The target is a glucosamine/galactosamine-6-phosphate isomerase domain-containing protein from Lachnospiraceae. The site comprises its first strand, a neighbouring helix and its C-terminal tail.

Target sequence: MRLIKVKDYNEMTDMLLQYFINQVTKKSDSVLSFTTGATTKRFLTRFAEVINTGLDISNCTFLNLDEYVGKRNMPYSVHSFMHTYLYNRINIKPKNIFGLDAQASDQDEELKRYELILQRHERDIQFLGLGTNGHIGANEPGTPFDSKLFIADSCISTMEATKKLFQLKDSEVPSQMYTMGFQEIMAAKCVILAASGISKAEAVKKVVEGDISEAIPASILKKHGNFIFIIDEAAGSLLKEREVFGSYN

Starting minibinder, 64 residues: MITIIISYTDYNAALKLPQAEMVVDVMSWFPDKKYEAWFSKDGEDPPLNSEMWKLFRRVYRESQ

Predicted complex (target, then binder):
């Protein structure tokens, strides 16, 4: 695990941008997998601006981590979020954009279709947000670490977060998601986890200082040989004081 | 302030120079930032990769 603590949400976004710019610069056909949520919103908008100023992503593949089960084109849809903040804002298209179909008529065939895409397109970066309960994608607490691509039921805390973020009525809140399982997440060449704000502080503490446990889904990322964890000061506020070895300015 | 947190409990992962390269990369992207390196007090000294410790000691000495 490589843990980086920065001042705030904006500096976390700046750090994320440099990791993605560096990846595309090193490998012009990079496979980049994105997540949605409040944590990633500014990153996606800023990444679109970088693309529009000359970062050549025309040979890249872009992938979605998950998708809600239900109607297409909902305000909370991963497809809608990714198009609003990144895919519809860029003046150059990547070679491929892949995602899950929220309204697939045969869900088992949709899972097999996306599994094949993931096998053919080895991810260079898997981008993840941290849930307040420690979830990654829709892998909620208690999900087995050997889980593959599946349809997950959302926890109450996850449904409440979605309701708040998209200002939904109770009847509009989705309860199921297609998601990459831990096996697909861990198969990426690099995993980047981001967390911002005080609401993440307990989950950050449990990942950084706790044991690897299915009760804390993001804790499995500590087994990854190339795991980067980027937090702001508020998200890191419950971490134990460490011995200071040096400062540089 | 950018704080880079390094744990000795990841000893086998620390031996592969990727943590040293990550520190150098981050410092090259944000040359005007103040940096702090935190180390775990787990009591294990990782003697097997002297190049990584030479790099961290350079970063440390340049920060004094």
């Amino acid at each position: 695990m490589r843990l980086i603590k920065v001042k705030d949400y904006n500096e976390m976004t700046d750090m994320l941008l440099q990791y993605f710019i560096n990846q595309v610069t090193k490998k012009s056909d990079s496979v980049l997998s994105f997540t949605t949520g409040a944590t990633t919103k500014r990153f996606l908008t800023r990444f679109a601006e970088v693309i529009n100023t000359g970062l050549d992503i025309s040979n890249c593949t872009f992938l979605n981590l998950d998708e809600y089960v239900g109607k297409r084109n909902m305000p909370y849809s991963v497809h809608s979020f990714m198009h609003t903040y990144l895919y519809n804002r860029i003046n150059i298209k990547p070679k491929n954009i892949f995602g899950l179909d929220a309204q697939a008529s045969d869900q088992d065939e949709e899972l097999k279709r996306y599994e094949l895409i993931l096998q053919r397109h080895e991810r260079d970066i898997q981008f993840l947000g941290l849930g307040t309960n420690g979830h990654i994608g829709a892998n909620e607490p208690g999900t087995p670490f050997d889980s593959k691509l599946f349809i997950a039921d959302s926890c109450i805390s996850t449904m409440e977060a979605t309701k708040k973020l998209f200002q939904l009525k109770d009847s509009e809140v989705p309860s199921q998601m297609y998601t990459m399982g831990f096996q697909e997440i861990m198969a990426a060449k690099c995993v980047i986890l981001a967390a911002s704000g005080i609401s993440k502080a307990e989950a950050v503490k449990k990942v950084v200082e706790g044991d690897i446990s299915e009760a804390i889904p993001a804790s499995i990322l500590k087994k990854h040989g190339n795991f980067i964890f980027i937090i702001d000061e508020a998200a890191g506020s419950l971490l134990k004081e460490r011995e200071v070895f040096g400062s540089y300015n | 302030m950018i704080t880079i947190i390094i744990s000795y409990t990841d000893y086998n992962a620390a031996l592969k120079l990727p943590q040293a390269e990550m520190v150098v990369d981050v410092m090259s992207w944000f040359p005007d930032k103040k940096y702090e390196a935190w180390f775990s007090k787990d009591g294990e000294d990782p003697p097997l990769n002297s190049e990584m410790w030479k790099l961290f000691r350079r970063v440390y000495r340049e920060s004094q």

Every structure here, and every rise, fall or tie in binding, is computed rather than measured.

## Mutant 1

Q: Binder P18 grazes target R2, while binder W38, in the second strand, rests against target R242 and V244. Is P18S/W38I predicted to be a stronger binder than the start?

A: No, it is predicted to bind about as well. S18 still grazes R2, I38 keeps only R242, and binder Y35 stops packing against target Y248. These losses seem tolerable, but the start remains the running best.

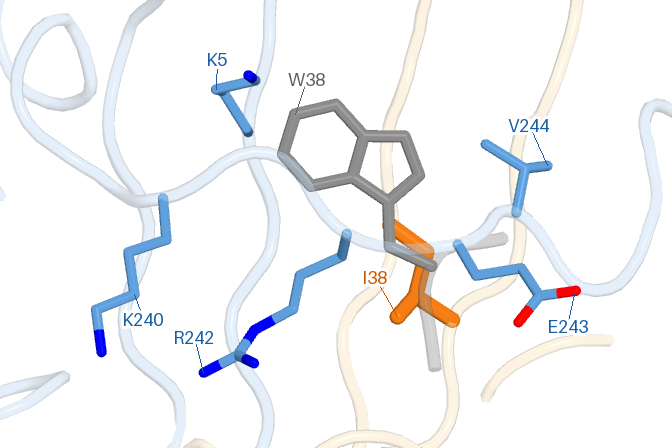
W38I, with the old side chain gray, the new one orange, and target K5, K240, R242, E243 and V244 blue. Each close-up shows one of several predicted models, with close polar atoms joined by dashes; only those that persist from model to model count as bonds in the text.

## Mutant 2

Q: Binder Y35 meets target Y248 through packing and a backbone hydrogen bond; binder K41 has no lasting contact. Up, down or flat: predicted binding after Y35F/K41R?

A: Flat, and neither change is kept. F35 preserves both interactions, suggesting the hydroxyl is dispensable, and R41 finds no partner.

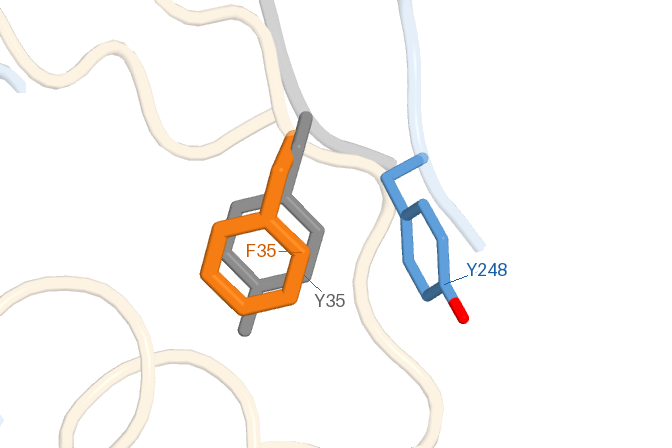
Y35F beside target Y248.

## Mutant 3

Q: Binder Y60, in the second helix, makes no consistent target contact. Is Y60H modelled as affinity-enhancing, affinity-reducing or affinity-neutral?

A: Affinity-reducing in the model, so it is dropped. The mutant cannot be placed reliably on the target, so contacts offer no explanation.

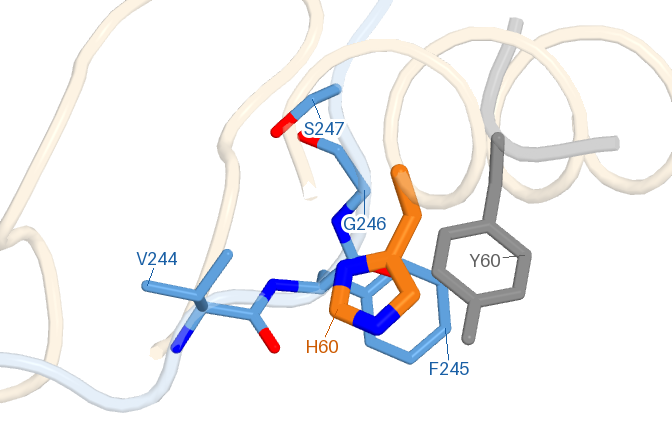
Y60H laid onto the earlier design's pose, near target V244, F245, G246 and S247.

## Mutant 4

Q: Binder F30 lies against target D14, M15 and Q18, and binder A37 shares backbone hydrogen bonds with target F245 and G246. Does F30L/A37F weaken or strengthen the predicted grip?

A: It weakens the predicted grip and is discarded. No dependable pose emerges. Leucine may cover the target helix less well, or phenylalanine may crowd the tail.

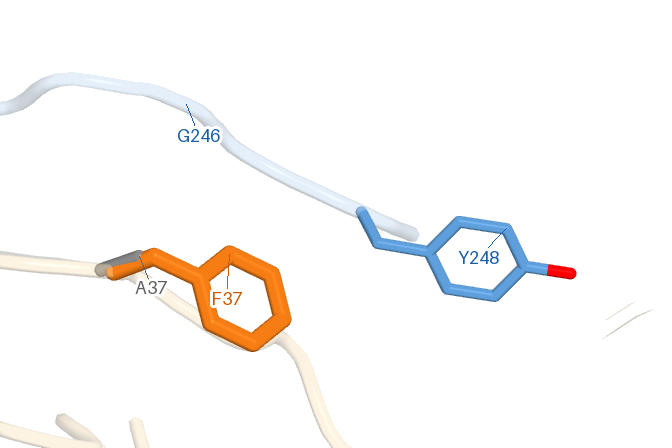
A37F with target G246 and Y248.

## Mutant 5

Q: Binder E62, in the second helix, has no regular target partner. Is E62Y expected to increase affinity?

A: No; essentially no change is expected, and the start stays the running best. Y62 also finds no partner, which probably explains the tie, although binder E36 loses touch with target V244.

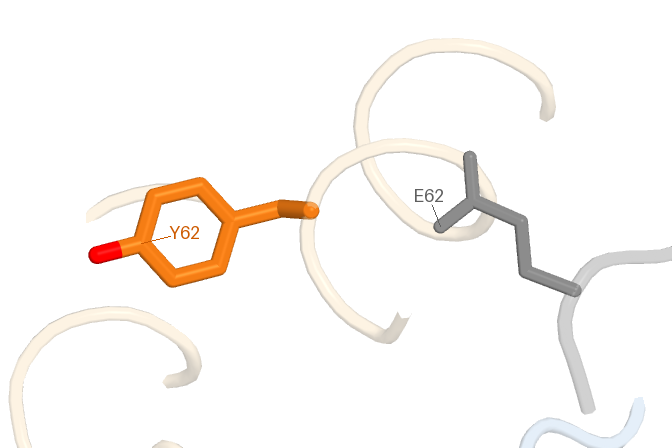
E62Y, with the old binder laid onto the new pose and no target residue close enough to draw.

## Mutant 6

Q: Binder Q19, in the first helix, leans on target R2, while binder A37 pairs with the tail's backbone. Q19A/A37L would impair predicted recognition: true?

A: Not true; predicted recognition improves, making this the running best. A19 only brushes R2, L37 keeps both backbone bonds, and binder W29 gains target M15. Leucine may fill space beside the tail, but neither change is tested alone.

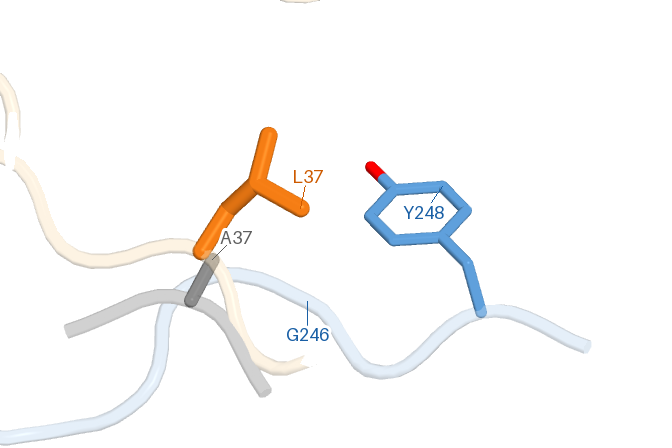
A37L with target G246 and Y248.

## Mutant 7

Q: Binder S7, in the first strand, touches target M1 and hydrogen-bonds to its backbone. Binder W53, in the second helix, sits against target F245 and G246. Is S7D/W53Y predicted to bind more strongly?

A: Yes, far more strongly in the prediction, and both changes carry forward. D7 keeps only the backbone bond, and Y53 has no lasting contact. Binder I6 gains target R2 and binder M22 gains target Y19, while binder L37 and F39 let go of F245. A closer fit at the target's strand and helix may outweigh the losses at its tail.

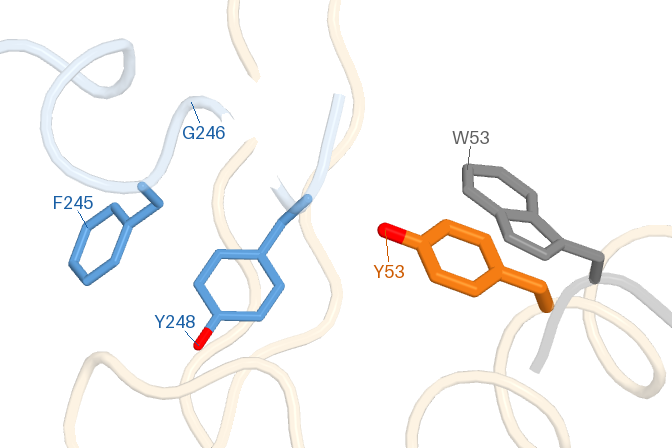
W53Y with target F245, G246 and Y248.

## Mutant 8

Q: Binder P46 sits in a loop without persistent target contact. Does predicted binding go up, go down or stay flat after P46Q?

A: Down, so the running best stands. Q46 has no partner either. Contacts appear elsewhere, including binder D45 with target R242, but binder I6 and M22 lose target R2 and Y19, respectively. Removing the rigid proline may shift how the binder sits.

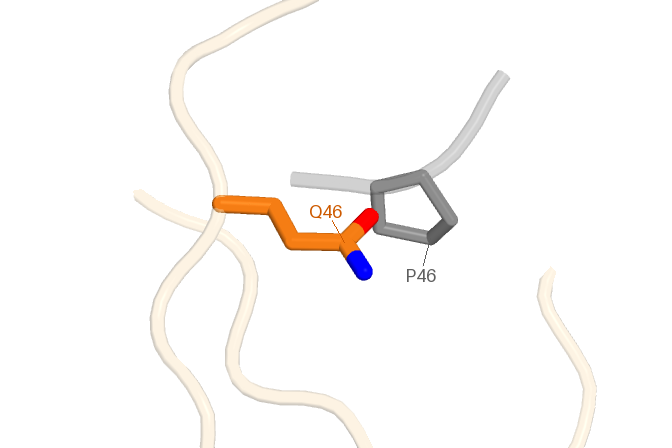
P46Q, with the old binder laid onto the new pose and no target residue near enough to show.

## Mutant 9

Q: Binder M1 skims target K5, V6 and K7; binder M22, in the first helix, contacts target R2 and Y19. Is M1S/M22F computed to enhance affinity, reduce it or leave it alone?

A: Computed affinity falls sharply, and the pair is rejected. S1 skims the same residues. F22 keeps R2 but trades Y19 for target I4 and I228, while binder V26 loses Y19 and binder I6 loses R2. The rigid ring may fit poorly where flexible methionine adapts.

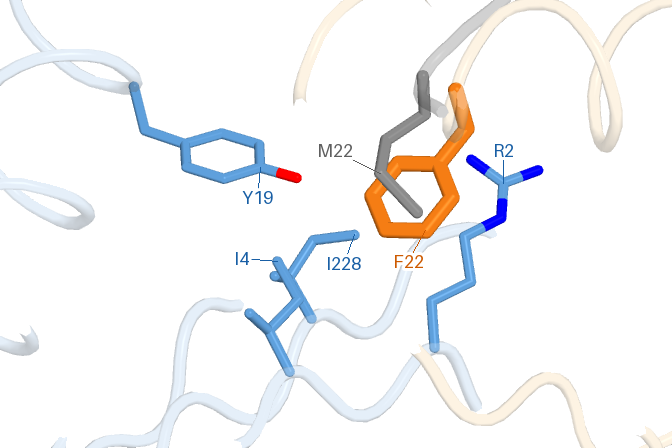
M22F among target R2, I4, Y19 and I228.

## Mutant 10

Q: In the binder's first strand, I4 meets target I4, and I6 meets target R2. Would I4F/I6Y tighten or loosen the modelled grip?

A: It greatly loosens the modelled grip, so both isoleucines stay. F4 retains its partner, but Y6 has none, and binder D7 loses its backbone bond to target M1. Aromatic bulk may pry this end of the strand away.

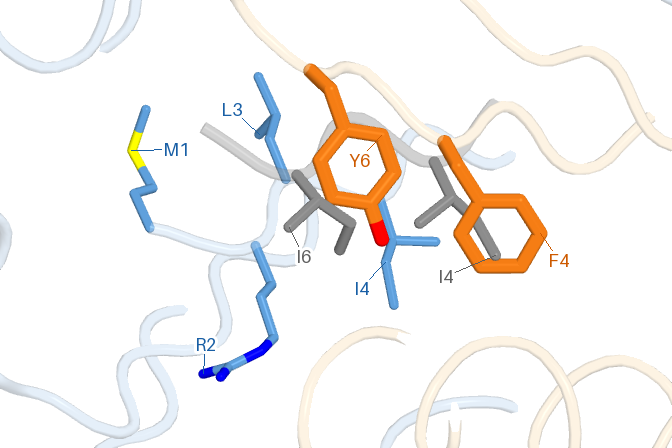
I4F/I6Y opposite target M1, R2, L3 and I4.

## Mutant 11

Q: In the binder's loops, K33 forms a salt bridge with target E11, while E44 has no stable contact. Is K33A/E44R expected to raise affinity?

A: No; a large decrease is expected, and neither change is kept. Neither new residue engages the target. The missing salt bridge is the likeliest cause, though the charge reversal at 44 could contribute.

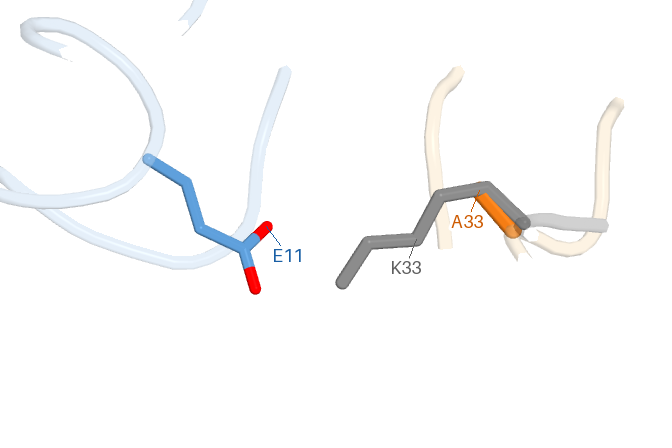
K33A with target E11.

## Mutant 12

Q: Binder I5 pairs with the backbone of target L3 and nestles against L3 and R242; binder M22 contacts target R2 and Y19. I5Y/M22F would impair predicted recognition: true?

A: True, predicted recognition suffers badly, and the running best is unchanged. Y5 keeps L3 and hydrogen-bonds to target K5 but loses R242. F22 again leaves Y19, binder D7 loses its backbone bond, and binder D45 nears the like-charged target E243. Suspicion falls on M22F, shared with mutant 9, though it is never tested alone.

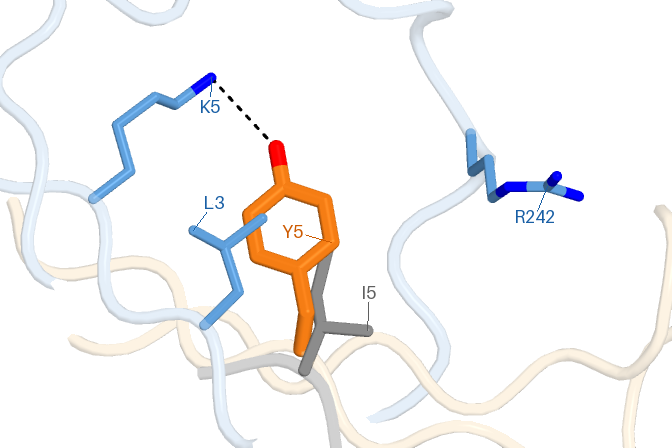
I5Y with target L3, K5 and R242.

## Mutant 13

Q: Binder L15, in the first helix, rests on target G225. Is L15E predicted to make a stronger binder?

A: Yes, it is predicted stronger and becomes the running best. E15 still touches G225. Binder Y11 gains a hydrogen bond to target R2, binder D25 a salt bridge to target K26, and binder W38 contact with target F245. The benefit may therefore be indirect.

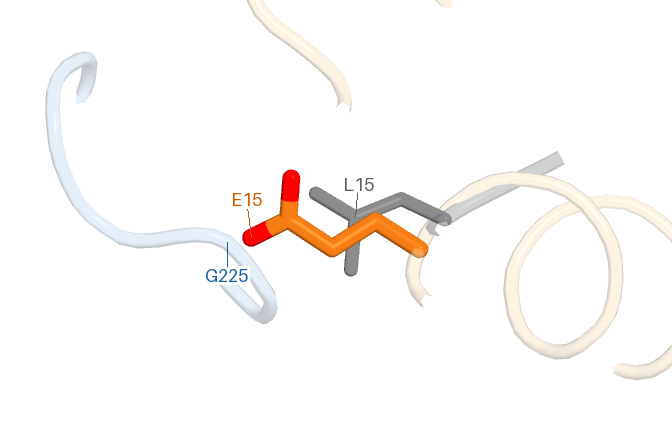
L15E beside target G225.

## Mutant 14

Q: Binder I2, in the first strand, tucks against target V6 and M15. Up, down or flat: predicted binding after I2E?

A: Down, so isoleucine stays. E2 keeps V6, loses M15 and lies near target E11. Lost hydrophobic packing and repulsion between the acids probably both count.

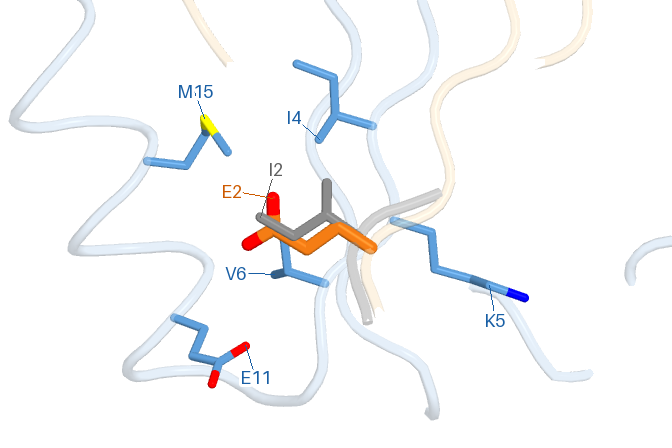
I2E among target I4, K5, V6, E11 and M15.

## Mutant 15

Q: In the running best, binder P46 now lightly brushes target F245. Is P46Q here modelled as affinity-enhancing, affinity-reducing or affinity-neutral?

A: Affinity-enhancing in the model, and it is kept. Q46 makes no lasting contact and binder D25 loses its salt bridge, so the contacts do not explain the gain. Mutant 8 differs only in lacking L15E, suggesting that this change depends on its background.

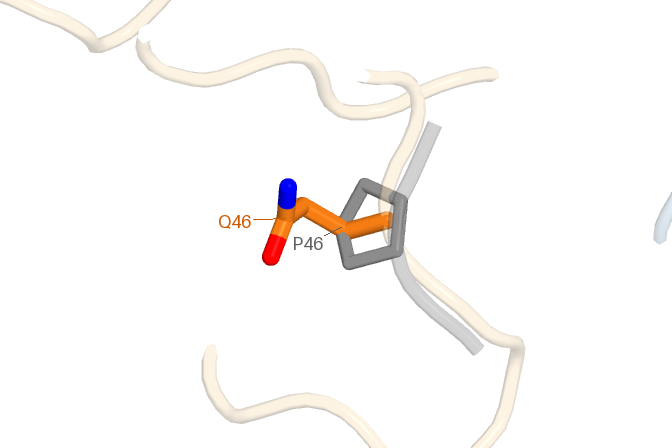
P46Q, with no target residue close enough to draw.

## What the predictions favor

The overall best is mutant 15, carrying S7D/L15E/Q19A/A37L/P46Q/W53Y. It is predicted to bind far better than the start, with a confidently modelled interface.

Final sequence: MITIIIDYTDYNAAEKLPAAEMVVDVMSWFPDKKYELWFSKDGEDQPLNSEMYKLFRRVYRESQ

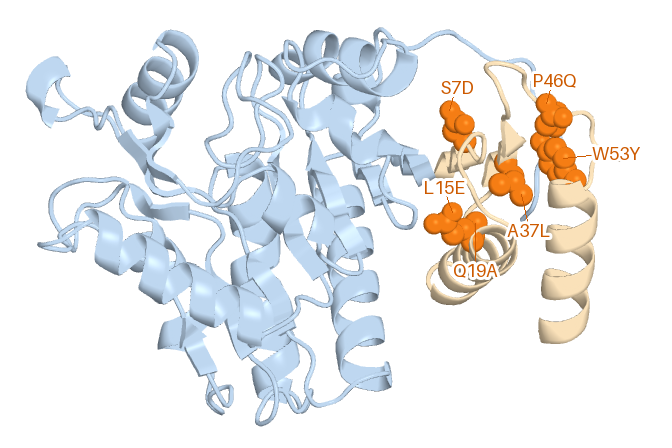
The final complex, with the target pale blue, the binder pale orange and side chains differing from the start as orange spheres.

The predictions favor a binder strand whose positions 3, 5 and 7 pair with the backbone of target K5, L3 and M1, with isoleucines at binder positions 2, 4, 5 and 6. Against the target helix, they favor hydrophobic binder residues M22, V26, W29 and F30, plus a positive side chain at 33 facing target E11. Binder Y35, L37 and W38 hold the tail, which appears more forgiving: phenylalanine at 35 and isoleucine at 38 are each tolerated in a paired change. Glutamate is preferred to leucine at binder position 15.

The predictions argue against an acid at binder position 2 and histidine at 60. Less certainly, because the evidence comes from paired changes, they disfavor aromatic rings at 4, 5, 6 and 22, the F30L/A37F combination and loss of the lysine at 33.